Mutating an antibody Fv against a bacterial S4 domain protein

The target was a bacterial RNA-binding S4 domain-containing protein: MESTRVDRWLWAVRLTKTRSDAAAACKGGHVRVNDRPAKAATSVSPGDEVRARVGDKTKVVEVVRVIQKRVGAADAATCFIDRTPAPPPEAAIPVARRDRGAGRPTKRERRVLDKFRTGQL

The starting heavy (HC) and light (LC) chains, each numbered sequentially, were: VH: QVQLVQSGAEVKKPGSSVKVSCKASGYTFTDYSIHWVRQAPGQGLEWMGEIDVKADMTDYNQRFKGRVTITADESTSTAYMELSSLRSEDTAVYYCARAENYDNEAFDIWGQGTLVTVSS VL: DIVMTQTPLSLSVTPGQPASISCRSSQSLTLVSGKSSLHWYLQKPGQSPQLLIYEASKRASGVPDRFSGSGSGTDFTLKISRVEAEDVGVYYCMQNLFFPPTFGQGTKLEIK

In silico complex, binder last:
């Protein structure tokens, strides 16, 4: 298998819960393949990089296997390499930055941001 | 009873189009995909494409190069396959079949088939 | 496309004797879970195909237990422990793990 549609693949490997979610992510401009905007019917192949945002979650993955049917979680995990960057430290810090005297996060705020989880699809 | 009932046989001229219907009954139409498979006389089975009815999403075998269009009408529980720019080698029996969207996706129920004859 | 190769292409069996049909895929159809996306269909003379075996080894509803499927990876087998007259027809394997779904060439089973 050399390729399939990105929307089908996202659903097949469980990066979205439904095919409709995958299609909506593409239609909303939330899916990129090899750093280019993707339509639902954009092809993916092994070695491609897929970046997809579904809801609040962003995932960056490298395609390993191009399957076309939806599989269980253990099988799905073998179909891509998760390369999602760790979330930026700022996400865990209160947004008092603009009204504070220093205008920048404290050491404590920076430490909390460093523990923040990475984005998902 | 779960069944898929297809439209009747058709005789077409080269260059024209054919639209085959596949009416589903006895199950929740949107829970299954509909696939189209053809069989030329004395030959094996060839997958043409599918529609995920709930998502209204289609996939096509590239061997048909955009000549196939698959649609579904939820209100009538009917899927359609249209094949355009017909050639004599498109003479075949055309089957619809259903597959469960979130499981093995094997084709567990098939329509009776529709013979399409393309002759000058 | 994934190539599905069936052997033999035809076979003639005395009623009551076993039959065995092989299907080989050009790529592995077996996932880390052990599931295989390989299905078997029977097309009786003049009829539509019908599902016999799904996921390599699971019998479809209403299929007699004389039919069994086995195999993994690239090699799969359909066995009929005791062939009966109603078993005549063409047997097809199909894979649907990779796009597009593809069928084997078929194996015609006849009664001697």
């Amino acid at each position: 298998m050399e390729s399939t549609r990105v929307d089908r693949w996202l659903w097949a490997v469980r990066l979205t819960k439904t095919r409709s979610d995958a299609a909506a992510a593409c239609k909303g401009g939330h899916v990129r393949v090899n750093d280019r905007p993707a339509k639902a019917a954009t092809s993916v192949s092994p070695g491609d990089e897929v970046r997809a945002r579904v809801g609040d979650k962003t995932k960056v993955v490298e395609v390993v296997r191009v399957i076309q049917k939806r599989v269980g979680a253990a099988d799905a995990a073998t179909c891509f390499i998760d390369r999602t960057p760790a979330p930026p430290p700022e996400a865990a810090i209160p947004v008092a930055r603009r009204d504070r005297g220093a205008g920048r996060p404290t050491k404590r705020e920076r430490r909390v941001l460093d523990k923040f989880r990475t984005g998902q699809l | 009873q779960v069944q898929l009932v297809q439209s009747g046989a058709e005789v077409k001229k080269p260059g024209s189009s054919v639209k085959v219907s596949c009416k589903a009954s006895g199950y929740t139409f949107t829970d299954y995909s509909i696939h189209w498979v053809r069989q030329a006389p004395g030959q094996g089975l060839e997958w043409m494409g599918e529609i995920d009815v709930k998502a209204d999403m289609t996939d096509y075998n590239q061997r048909f190069k955009g000549r196939v269009t698959i649609t579904a009408d939820e209100s009538t529980s009917t899927a359609y396959m249209e094949l355009s720019s017909l050639r004599s080698e498109d003479t075949a029996v055309y089957y619809c079949a259903r597959a469960e969207n979130y499981d093995n996706e094997a084709f567990d129920i098939w329509g009776q088939g529709t013979l399409v004859t393309v002759s000058s | 496309d994934i190539v599905m190769t069936q052997t033999p292409l035809s076979l003639s069996v005395t009623p009551g004797q076993p039959a065995s049909i092989s299907c080989r895929s050009s790529q592995s159809l077996t996932l880390v879970s052990g599931k295989s996306s390989l299905h078997w269909y029977l097309q009786k003379p003049g009829q539509s195909p019908q599902l016999l075996i799904y996921e390599a080894s699971k019998r479809a509803s209403g299929v007699p237990d004389r039919f069994s499927g086995s195999g993994s990876g690239t090699d799969f087998t359909l066995k009929i422990s005791r062939v009966e007259a109603e078993d005549v027809g063409v047997y097809y394997c199909m894979q649907n793990l990779f796009f597009p779904p593809t069928f084997g060439q078929g194996t015609k089973l006849e009664i001697k």

The structures and binding effects described here, however plausible, are predictions rather than measurements.

In round 1, HC E105Q + LC A60F + LC F98Y outperformed the starting design in silico and became the parent sequence. In CDR-L3, LC F98 had only grazed the target, whereas the tyrosine packed against target E2 and V66 and hydrogen-bonded to target R65. HC Q105 gave up a salt bridge to target R8, and LC F60 made no lasting contact. A hydroxyl suited to this polar patch seemed the likeliest benefit, though it was not tested alone.

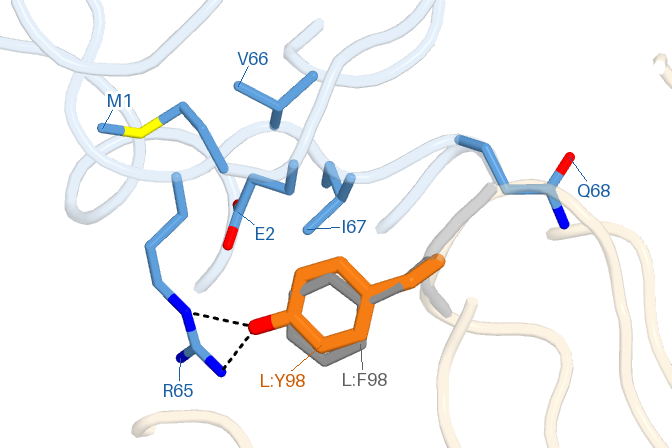
LC F98Y near target E2, R65 and V66, with the old side chain gray, the new one orange and target residues blue. Only one of the repeated predictions is pictured each time, with dashes for its possible hydrogen bonds; the text follows the consensus of the predictions, so the two can differ.

Round 2 added HC T58I + LC F99N, and predicted affinity increased, so both were kept. The asparagine preserved packing against target Q68, added some against T4 and hydrogen-bonded to the target's S3 backbone, which a phenyl ring cannot do. In CDR-H2, HC I58 turned a glancing contact with target R5 into a main-chain hydrogen bond. Either gain may have offset the salt bridges HC D59 lost to target R5 and R19.

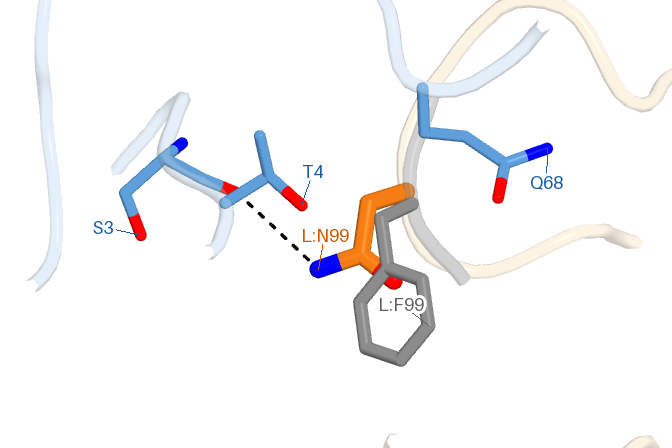
LC F99N beside target S3, T4 and Q68.

LC K35V, alone in round 3, raised predicted affinity and joined the parent sequence. This CDR-L1 lysine had no stable target contact, and the valine merely brushed target D75, so the contacts did not explain the gain. Removing a positive charge near a basic protein may have helped.

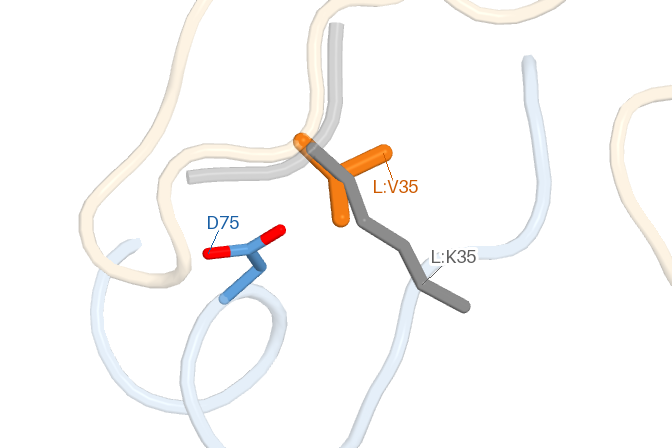
LC K35V near target D75.

Round 4 combined HC I58T + HC N104Y + LC N99G, which underperformed in silico and was dropped. Glycine lost the hydrogen bond to target S3, and threonine the main-chain bond to target R5, while HC position 104 stayed at the fringe of target K69. Undoing the bonds gained in round 2 was a plausible cause.

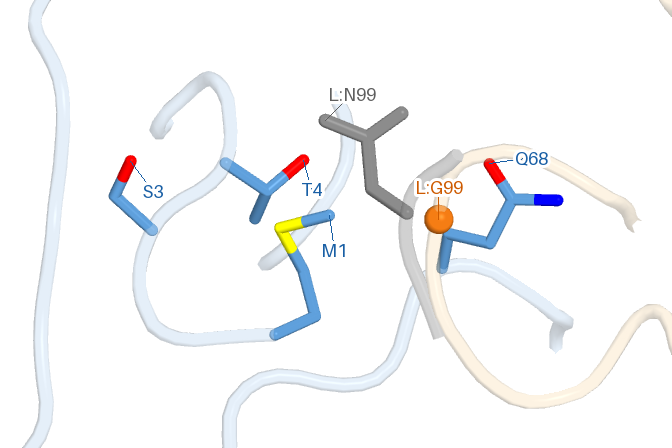
LC N99G with target M1, S3, T4 and Q68.

With HC N104Y + HC Q105A + LC V32F in round 5, predicted affinity decreased sharply, and the parent sequence stood. HC Q105 had rested against target W11 and K69, and LC V32 against the target helix at A74 and T78. Shrinking one and enlarging the other might have spoiled the fit, but the variant could not be placed reliably enough to tell.

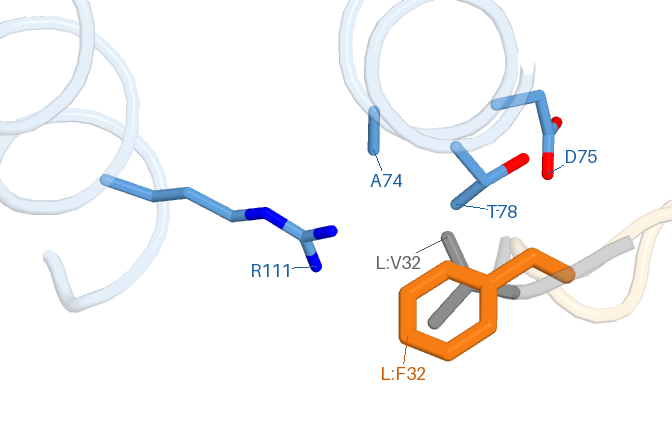
LC V32F with target A74, D75 and T78.

Round 6, HC Q105E + LC V32I + LC N96D, left predicted affinity about the same and was not adopted. The glutamate formed salt bridges with target R8 and R19, the aspartate formed one with target K69, and isoleucine reproduced the valine's contacts. However, LC S37 lost its hold on target K69. That loss, with the cost of stripping water from the new charges, may have cancelled any benefit.

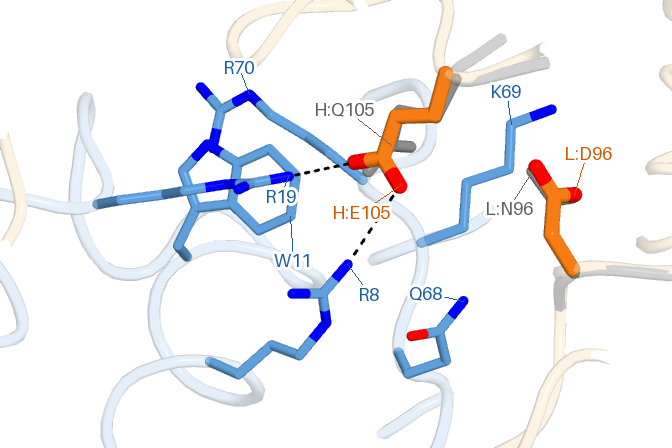
HC Q105E + LC N96D among target R8, W11, R19, Q68 and K69.

In round 7, HC E50K underperformed the parent sequence by a wide margin in silico and was rejected. The glutamate had paired with target R8 and R19. Lysine found a hydrogen bond to target Q68 but set a positive charge beside target R8. As the only mutation, it argued strongly that this arginine patch favored an acidic partner here.

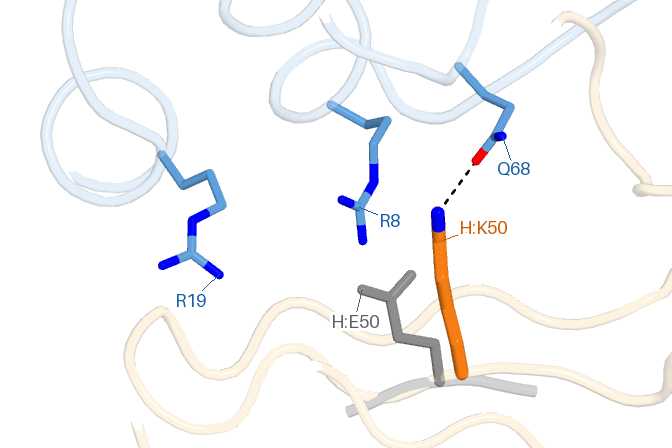
HC E50K beside target R8, R19 and Q68.

HC D52Y + LC S37N roughly matched the parent sequence in silico in round 8 and did not replace it. Tyrosine lost the salt bridge to target R19 but still lay against it, and asparagine, like serine, both packed against and hydrogen-bonded to target K69. The charge at HC position 52 therefore looked dispensable, perhaps because aromatic rings also pair well with arginine.

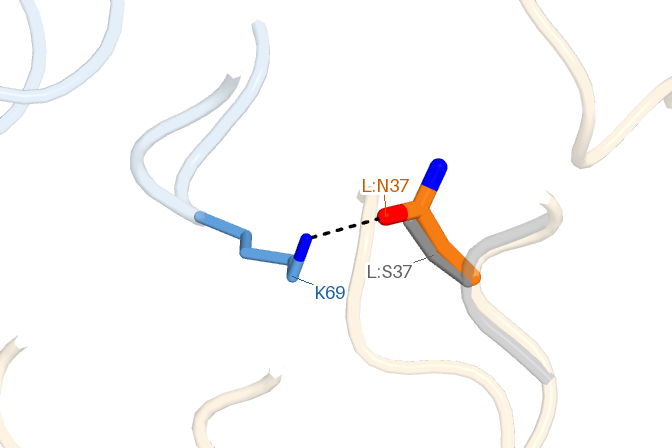
LC S37N at target K69, with the old binder superimposed on the new pose.

Predicted affinity fell steeply with LC V32N + LC S33L in round 9, and neither was kept. Both positions retained their main-chain bonds to target D75, but leucine could not supply the serine's side-chain hydrogen bond, and asparagine lost contact with target A74. A greasy group in place of a hydroxyl beside a carboxylate was a likely penalty, though the two mutations were not separated.

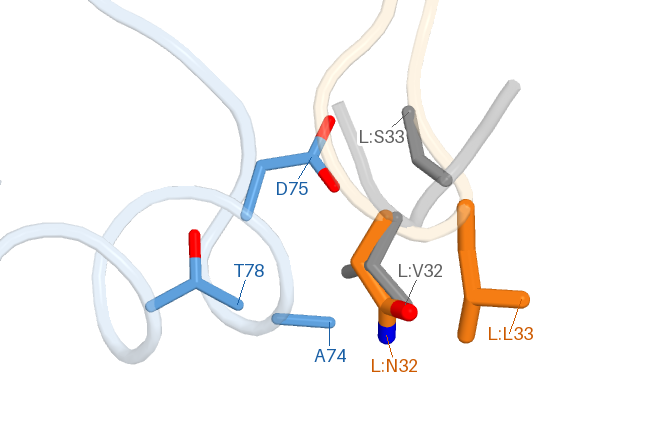
LC V32N + LC S33L with target A74, D75 and T78.

Round 10 tried LC L31F + LC N96W + LC L97I, which greatly underperformed in silico and was discarded. Tryptophan lost the main-chain bond to target Q68, although isoleucine kept its own, and phenylalanine traded target R65 for I67. Nearby, LC Y98 came away from target R65 and V66, and LC N99 lost its bond to target S3. The added bulk probably unseated part of CDR-L3.

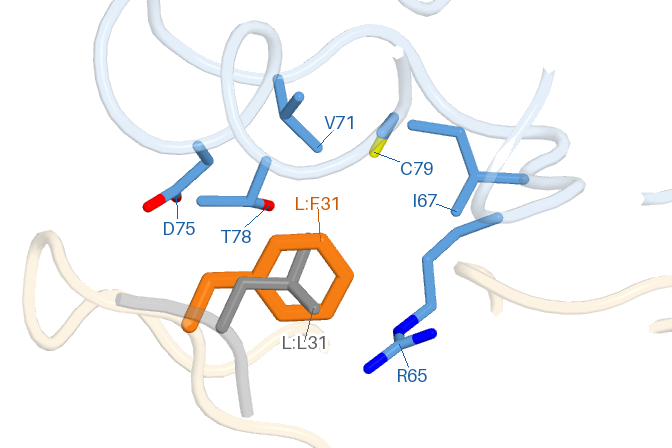
LC L31F among target R65, I67, V71 and D75.

HC Q105Y + LC L97I + LC P101A, in round 11, caused a large decrease in predicted affinity, leaving the parent sequence in place. No trustworthy complex emerged, so the cause stayed open. Tyrosine may have crowded target W11 and K69, or the LC mutations may have reshaped the loop lying along target I67 and Q68.

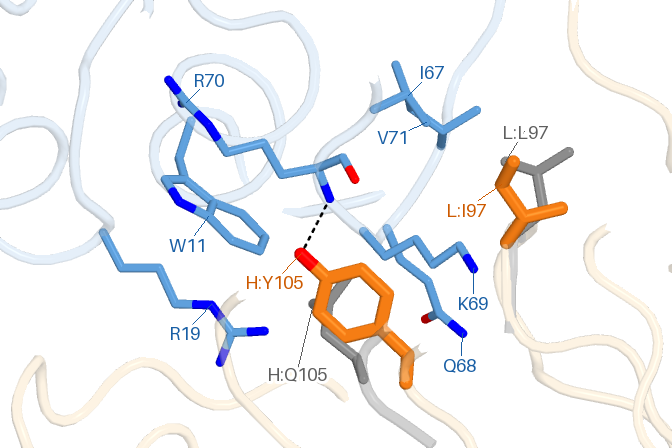
HC Q105Y + LC L97I with target W11, I67, Q68 and K69.

In round 12, LC L31K + LC S33T underperformed heavily in silico and was set aside. Threonine kept the hydrogen bonds to target D75, but lysine lost the leucine's packing against target R65. The binder also shifted, breaking the salt bridges from HC E50 to target R8 and R19. Repulsion from target R65 could have driven this, as could the threonine's extra methyl.

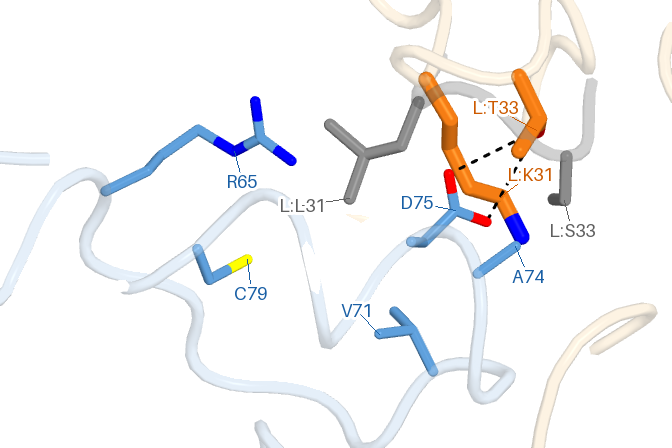
LC L31K + LC S33T near target R65, V71 and D75.

Round 13 paired HC D52Y + LC V32K, with essentially no change in predicted affinity, and the parent sequence was retained. Tyrosine again lay against target R19 without a salt bridge. Lysine lost target A74 but kept the T78 contact and the main-chain bond to target D75. Packing against target A74 thus seemed optional, which pointed toward LC S33L as the greater problem in round 9.

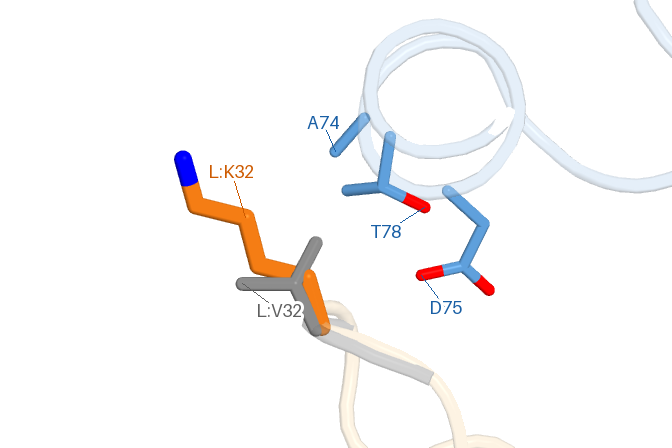
LC V32K beside target A74, D75 and T78.

The single mutation of round 14, HC M57Y, lowered predicted affinity drastically and was not kept. Tyrosine touched target D7, R8 and R19, as methionine had, and reached target R5 too, so lost contacts were not the explanation. Perhaps a flexible methionine fitted among these charged side chains where a rigid ring could not sit comfortably.

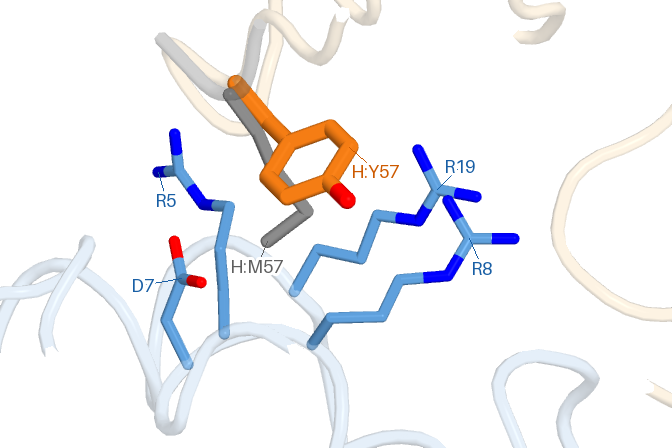
HC M57Y among target R5, D7, R8 and R19.

In round 15, LC V32P underperformed in silico and was dropped. Proline still met target T78 but lost both the packing against target A74 and the main-chain bond to target D75. Since lysine had given up the former without apparent cost, proline's lack of a backbone NH was the likelier cause.

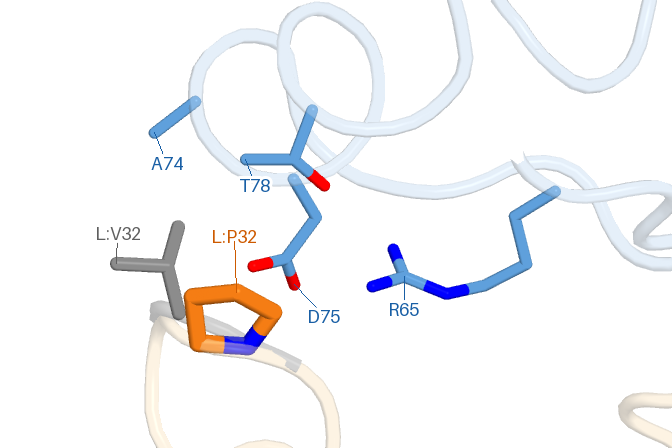
LC V32P with target A74, D75 and T78.

The best design was the parent sequence from round 3, carrying HC T58I + HC E105Q + LC K35V + LC A60F + LC F98Y + LC F99N. It far outperformed the starting design in silico, with a confidently modelled interface.

Its sequence was: VH: QVQLVQSGAEVKKPGSSVKVSCKASGYTFTDYSIHWVRQAPGQGLEWMGEIDVKADMIDYNQRFKGRVTITADESTSTAYMELSSLRSEDTAVYYCARAENYDNQAFDIWGQGTLVTVSS VL: DIVMTQTPLSLSVTPGQPASISCRSSQSLTLVSGVSSLHWYLQKPGQSPQLLIYEASKRFSGVPDRFSGSGSGTDFTLKISRVEAEDVGVYYCMQNLYNPPTFGQGTKLEIK

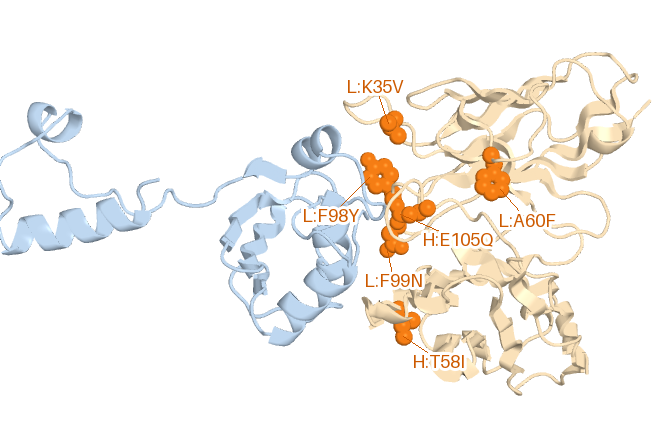
The whole final complex, with the target pale blue, the binder pale orange and side chains that differ from the start as orange spheres.

Overall, the predictions favored a CDR-H2 that met target R5, R8 and R19 with acids at HC E50 and D59 and a flexible methionine at HC position 57. HC position 52 accepted aspartate or tyrosine, and extra acids at HC 105 and LC 96 brought no evident gain. In CDR-L3, they favored main-chain bonds from LC N96 and L97 to target Q68, followed by tyrosine at LC 98 and asparagine at LC 99 reaching toward the target's N terminus, although both arrived alongside other mutations. In CDR-L1, they favored leucine at LC 31, valine over lysine at LC 35, and a backbone NH at LC 32 and serine at LC 33 to hold target D75. The clearest things to avoid were a positive charge at HC 50, tyrosine at HC 57 and proline at LC 32. Combined mutations also cast suspicion on bulky rings at LC 31, 32 and 96, lysine at LC 31, leucine at LC 33, and alanine or tyrosine at HC 105.